Student: The target is a MerR family DNA-binding transcriptional regulator from an unclassified Paenibacillus, possibly just one domain of it.

Target sequence: MDYRPKNLGEKYGLSASTLRNYEAKGLMPPADRSSNGYRMFTERHEAYLACIQAMAPAFGMDVTSEVMHCLGRNELDDAMWIVRD

Starting nanobody: QVQLQESGGGLVQSGGSLRLSCAASRNISSFLLTGWYRQAPGNQRELVASINIGGITNYVDSVKGRFTISRDIAENTVYLQMNSLNPEDTAVYYCKGYILVRGRLVEYWGKGTQVTVSS

The two are predicted to dock like this:
Amino acid sequence: MDYRPKNLGEKYGLSASTLRNYEAKGLMPPADRSSNGYRMFTERHEAYLACIQAMAPAFGMDVTSEVMHCLGRNELDDAMWIVRD
Amino acid sequence: QVQLQESGGGLVQSGGSLRLSCAASRNISSFLLTGWYRQAPGNQRELVASINIGGITNYVDSVKGRFTISRDIAENTVYLQMNSLNPEDTAVYYCKGYILVRGRLVEYWGKGTQVTVSS
């Protein structure tokens, strides 16, 4: 799969700037970096984007953003617990 | 918990076709992203095809035009139609899904089904 920001954006009808805006607002995790330093998304990033696209028409972006922030917070909490277990 | 069960694997001659099925124990309409992965001996598991909750599909270049991912929400099943198979497609094929559970993005894996393509 080609998870470069341009290619993922084209699949979802979104500009690269919209994807950066989503990252900056904390609606999805920051892109990973390839060995060459280029921004690269993963399938996990696509799952976040799919969630935004499914929720926003039904609930509006304010509610959608609150859910996505909760997801991000929960992932950080879960990552910290992996070390203790 | 969510369970994913693959079926439809087997032995097929080069140029043949198989259809893999991934049956879910929960409504697949709630899966944000579902995909098929494969792993040949000595290799890392690789993504083959995916379909999102809205029906957007993605494929690895080596299978484009030969494989088709689809889903049937009423049957709670995701399919991988594999045409024009060649020996390099031989692998264990796994189904994977992402679902939102209690505010968490959780991934589930099936146990895999063997596909063997003879020359």
């Amino acid at each position: 799969m080609d998870y470069r920001p341009k290619n993922l954006g084209e699949k979802y009808g979104l500009s690269a700037s919209t994807l950066r805006n989503y990252e900056a607002k904390g609606l999805m995790p920051p892109a990973d970096r390839s060995s060459n330093g280029y921004r690269m998304f993963t399938e996990r990033h696509e799952a976040y984007l799919a969630c935004i696209q499914a929720m926003a028409p039904a609930f509006g972006m304010d509610v959608t953003s609150e859910v996505m922030h909760c997801l991000g917070r929960n992932e950080l909490d879960d990552a910290m617990w992996i070390v203790r277990d | 918990q969510v369970q994913l069960q693959e079926s439809g694997g087997g032995l097929v001659q080069s140029g043949g076709s198989l259809r893999l099925s991934c049956a879910a124990s929960r409504n697949i309409s709630s899966f944000l992203l579902t995909g098929w992965y494969r792993q040949a001996p000595g290799n890392q598991r690789e993504l083959v095809a995916s379909i999102n909750i809205g029906g957007i599909t993605n494929y690895v270049d080596s299978v484009k035009g030969r494989f088709t991912i689809s889903r049937d929400i009423a049957e709670n099943t995701v399919y991988l139609q594999m045409n024009s198979l060649n020996p390099e497609d031989t692998a264990v094929y796994y189904c994977k899904g992402y679902i939102l559970v209690r505010g968490r993005l959780v991934e589930y894996w099936g146990k895999g089904t063997q596909v063997t393509v003879s020359s």

Tutor: None of these binders has been made or tested, and all structures and binding effects are predictions.

Student: Numbering each chain sequentially, what does Y98->F do in the nanobody's CDR3?

Tutor: It is predicted to be strongly deleterious. Y98 lies against target E43, R44 and A47, but the mutant cannot be placed reliably. Only the hydroxyl is removed, so that group seems important, though these contacts don't show why.

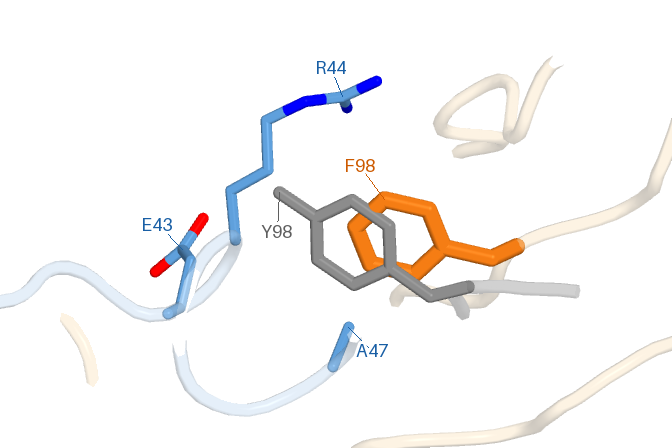
Y98->F overlaid on the parent's pose near target E43, R44 and A47, with the old side chain gray, the new one orange and target residues blue. In every panel, a dashed line is a polar contact in that particular model; the description keeps to bonds found in a majority of the models.

Student: What about L100->Y, also in CDR3?

Tutor: This mutant scores far below the parent. L100 rests on target L71, whereas tyrosine leaves the binding pose uncertain. A large ring with a polar tip may fit this greasy spot poorly.

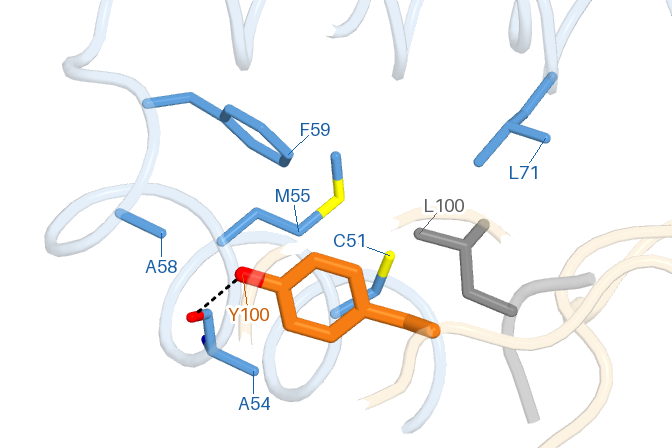
L100->Y among target C51, A54, M55, A58, F59 and L71.

Student: And L33->N in CDR1?

Tutor: It is expected to be a much weaker binder. L33 sits against target E43 and E46, and no dependable pose emerges with asparagine. Even glutamates have nonpolar stems, which leucine probably covers better than a short amide can.

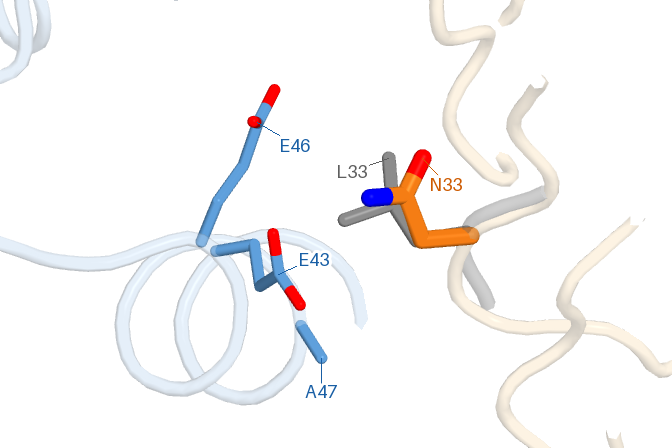
L33->N overlaid on the parent's pose near target E43, E46 and A47.

Student: How does L100->I fare?

Tutor: It is predicted to be beneficial, and this mutant becomes the parent. Both residues contact target L71, so the contacts don't explain the gain. Isoleucine branches closer to the backbone and may fit better while staying just as hydrophobic.

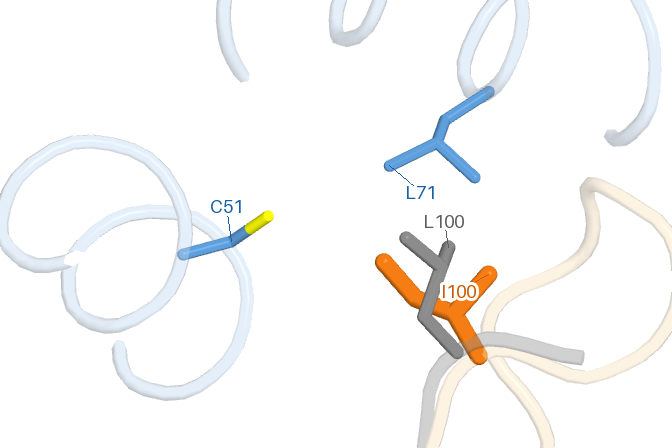
L100->I beside target C51 and L71.

Student: What happens with Y59->W in CDR2?

Tutor: The substitution is predicted to be neutral, so the parent stays. Y59 only grazes target M1, and tryptophan makes no lasting contact. There seems to be little at stake at this edge.

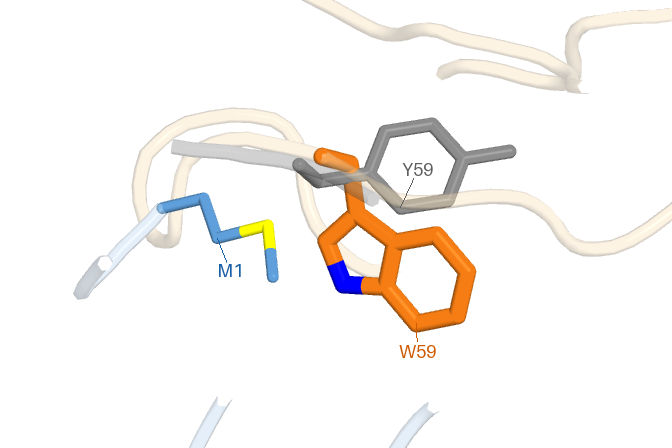
Y59->W near target M1.

Student: And E107->D in CDR3?

Tutor: It scores above the parent and is carried forward. The substitution shortens the side chain and keeps its charge. Neither residue touches the target consistently in this comparison, leaving the gain unexplained.

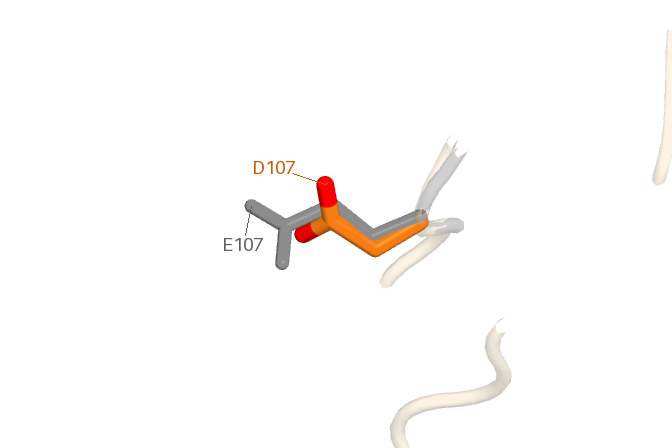
E107->D, with no target residue close enough to be drawn.

Student: What about I53->V with T57->E, both in CDR2?

Tutor: Together they score about level with the parent, which is retained. Valine brushes target A50 and A54 just as isoleucine does. Position 57 keeps its hydrogen bond to target K11 through the backbone, which may be why a different side chain is tolerated.

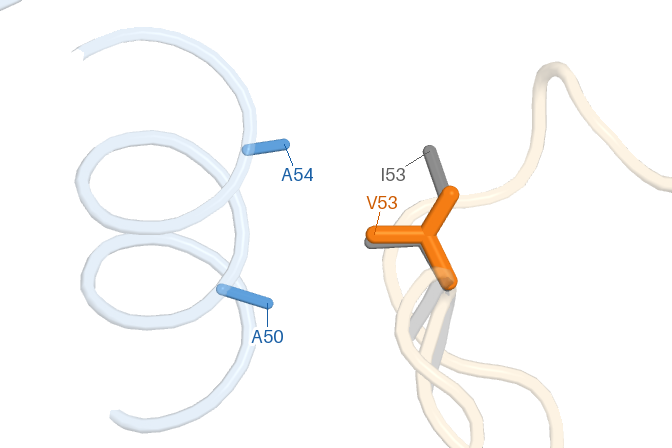
I53->V near target A50 and A54.

Student: And I53->L alone?

Tutor: That is expected to be a weaker binder. Leucine keeps the light touch on target A54 but loses the one on A50. Isoleucine and valine both branch at the beta carbon, and that shape may suit this spot better.

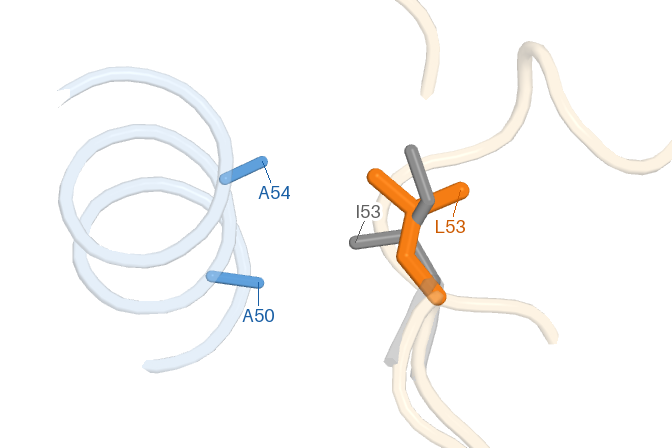
I53->L near target A50 and A54.

Student: What do I56->K and N58->K do in CDR2?

Tutor: The pair is predicted to be highly deleterious. In the parent, I56 lies against target K11 and Y12, while N58 contacts target M1 and hydrogen-bonds to K11. The mutant has no trustworthy pose. Positive charges beside a target lysine could be repelled, though neither substitution can be blamed individually.

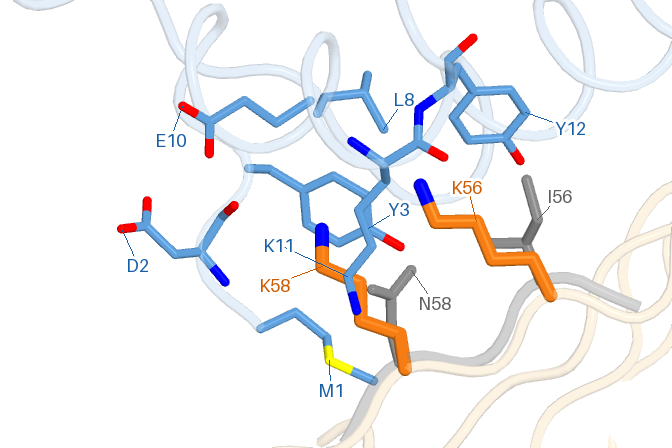
I56->K and N58->K overlaid on the parent's pose near target residues including M1, K11 and Y12.

Student: How about I100->F?

Tutor: It scores below the parent. The ring reaches target Y48 and C51 as well as L71, but nanobody G103 loses its backbone hydrogen bond to target N74, and nanobody R104 stops packing against target D78. Contacts also shift around target A47 and A50. As with tyrosine, the bulk may be the trouble, here apparently displacing the neighboring stretch of CDR3.

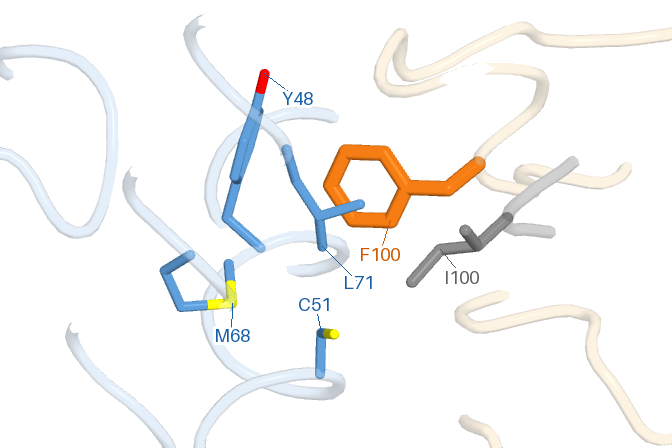
I100->F among target Y48, C51, M68 and L71.

Student: What about L32->I in CDR1 with N52->S in CDR2?

Tutor: This mutant is expected to be a stronger binder and becomes the parent. I32 keeps target A50 and C51 and adds A47. S52 gives up asparagine's hydrogen bond to target Y12 and only skims Y12 and A50. Meanwhile, nanobody Y98 gains a hydrogen bond to target E43. The interface may settle more snugly, but the credit belongs to the pair.

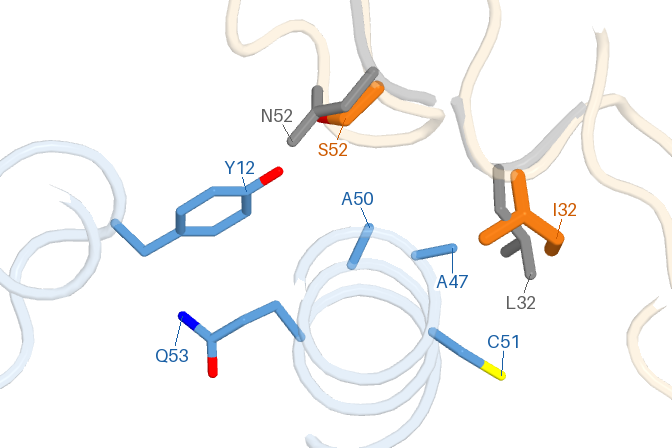
L32->I and N52->S near target Y12, A47, A50, C51 and Q53.

Student: And S50->T in the nanobody's CDR2?

Tutor: The prediction is neutral, and serine stays. It grazes target M1, while threonine also brushes target Y3 and E46, and nanobody L47 picks up Y3. The extra methyl seems to fit without contributing much.

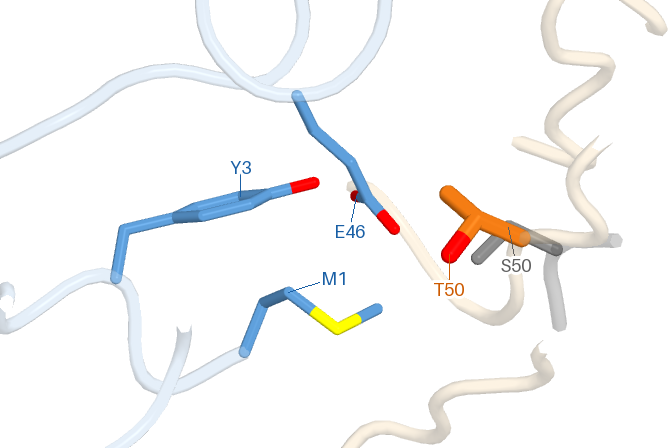
S50->T near target M1, Y3 and E46.

Student: What does S52->R do?

Tutor: It scores far below the parent. Serine sits lightly against target Y12 and A50, and with arginine the model finds no convincing pose. The space that holds serine or asparagine may be too tight for a long, charged side chain.

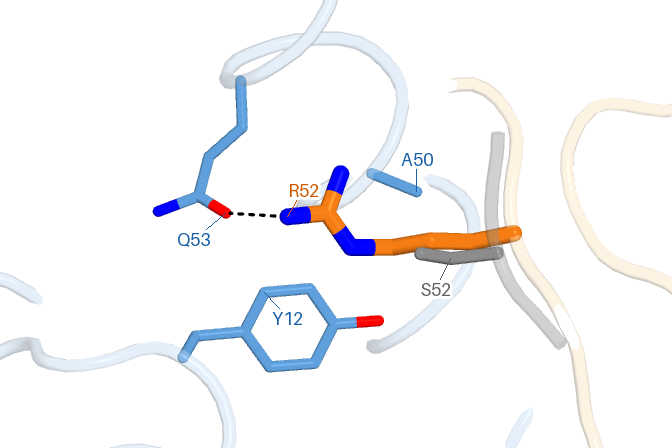
S52->R near target Y12, A50 and Q53.

Student: And I53->N?

Tutor: A much weaker binder is expected. In this parent, I53 rests against target A50, whereas asparagine only grazes A50 and A54. Alanine side chains offer an amide no hydrogen-bond partner, which may explain the loss. A salt bridge that the parent now makes between its D107 and target R44 also disappears.

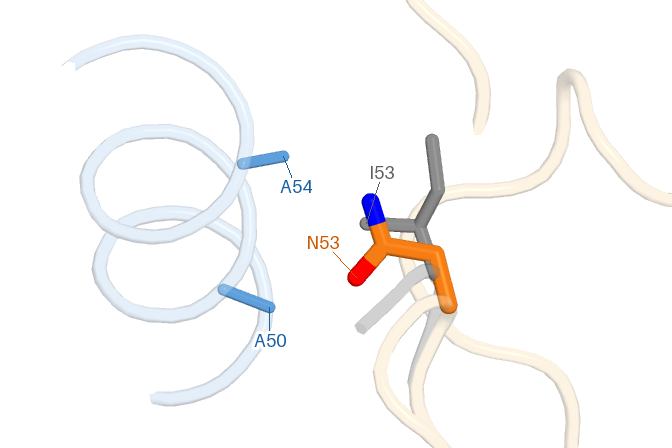
I53->N near target A50 and A54.

Student: What about I53->T with K96->R in CDR3?

Tutor: The combination is predicted to be strongly deleterious. The parent has I53 on target A50 and a salt bridge from K96 to target E43, but the mutant's placement is unreliable. Threonine brings polarity to a nonpolar patch, and arginine keeps the charge but changes its geometry. Either or both could be responsible.

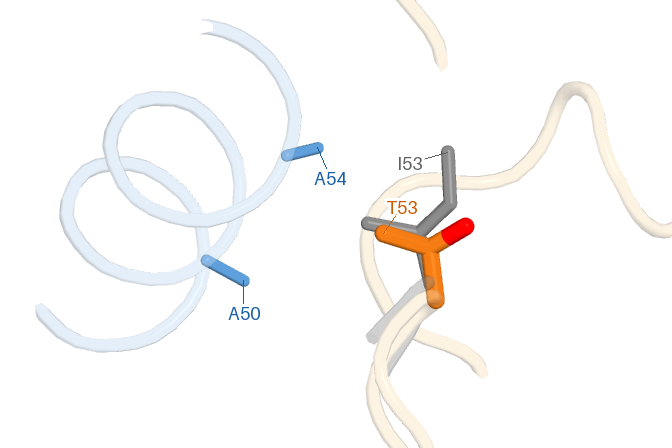
I53->T near target A50 and A54.

Student: How does Y98->G fare?

Tutor: It scores far below the parent, with no credible pose. Glycine removes both the hydrogen bond to target E43 and the ring that covers E43, R44 and A47. That probably leaves a hollow in the interface and a floppier loop.

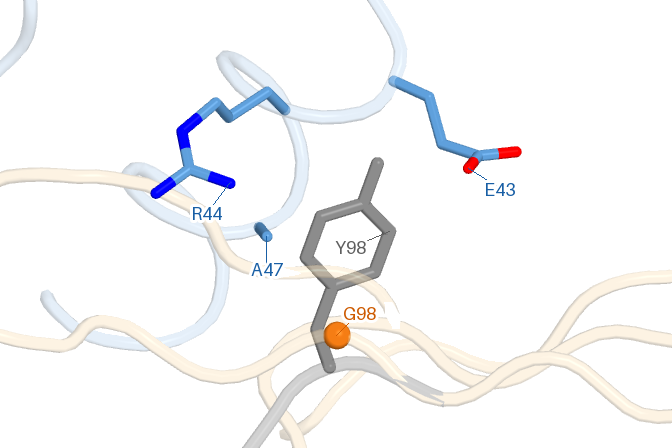
Y98->G overlaid on the parent's pose near target E43, R44 and A47.

Student: And I56->F with Y98->E?

Tutor: This mutant is expected to bind much more weakly, and its pose is unresolved. Glutamate would replace the tyrosine's hydrogen bond with a negative charge beside target E43, while phenylalanine might crowd target K11 and Y12. The other results at 98 make glutamate a likely cause, but F56 cannot be judged separately.

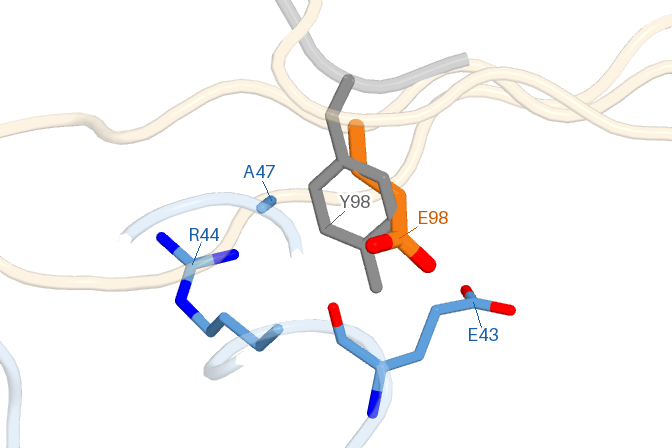
Y98->E overlaid on the parent's pose near target E43, R44 and A47.

Student: What about T34->V in CDR1 with N58->S?

Tutor: They are predicted to be neutral together and are not kept. Position 34 makes no regular target contact with either residue. S58 loses the packing against target M1 and K11 but keeps the hydrogen bond to K11. Nanobody S50 also bonds to K11, and nanobody S52 settles against target Y12, perhaps compensating.

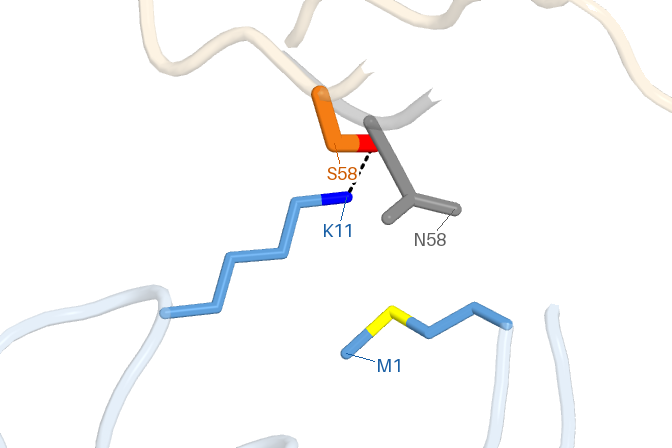
N58->S near target M1 and K11.

Student: And Y98->F with R102->S in CDR3?

Tutor: The mutant scores far below the parent. F98 still lies against target E43, R44 and A47 but cannot hydrogen-bond to E43, and nanobody Y37 loses its bond to E43 too. S102 drops arginine's faint contact with target N74. Its share is unknown, but Y98->F alone is strongly deleterious in the starting design's predictions, which points to the missing hydroxyl.

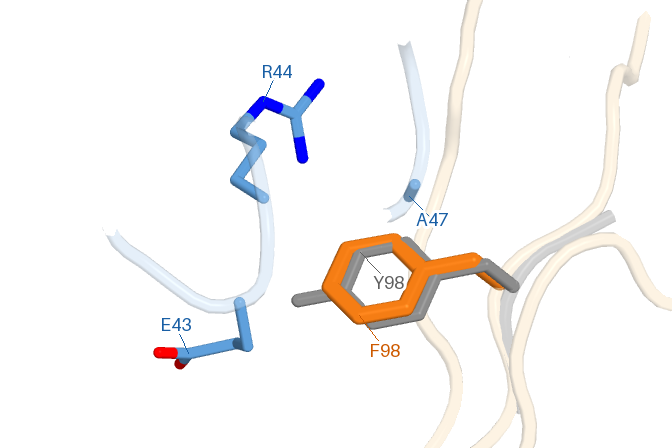
Y98->F beside target E43, R44 and A47.

Student: Which design comes out best overall?

Tutor: The one carrying L32->I, N52->S, L100->I and E107->D. It scores far above the starting nanobody, and its interface is predicted with confidence.

Final sequence: QVQLQESGGGLVQSGGSLRLSCAASRNISSFILTGWYRQAPGNQRELVASISIGGITNYVDSVKGRFTISRDIAENTVYLQMNSLNPEDTAVYYCKGYIIVRGRLVDYWGKGTQVTVSS

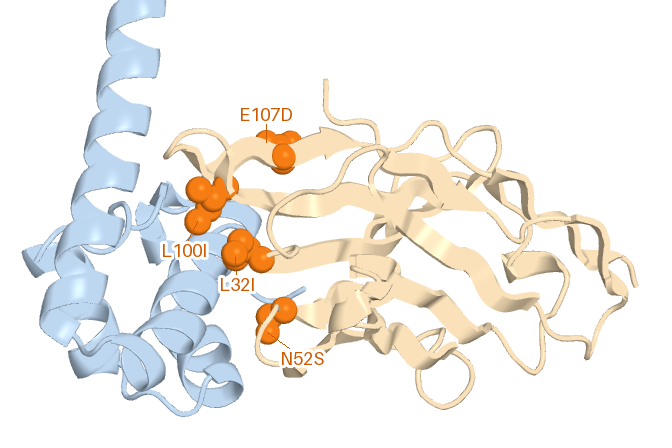
The final complex, with the target pale blue, the binder pale orange and side chains that differ from the start as orange spheres.

Student: So what does this target want from a binder?

Tutor: The predictions favor a polar network around target E43, with hydrogen bonds from nanobody Y37 and Y98 and a salt bridge from K96. Position 98 appears to need both its ring and its hydroxyl. Target R44 pairs with nanobody D107 and the backbone of L105, while nanobody G103 and R104 hold target N74 and D78, though G103, R104 and L105 are never varied.

Around that network, they favor medium-sized aliphatic side chains: nanobody I32 on target A47, A50 and C51, L33 on target E46 and A47, I53 on target A50, and I100 on target L71. At target K11 and Y12, they favor nanobody I56, a small residue at 52, the backbone bond from 57 and a neutral hydrogen-bonding side chain at 58.

They disfavor aromatic rings at 100, asparagine at 33 or 53, leucine at 53, arginine at 52, paired lysines at 56 and 58, and every replacement tried for Y98.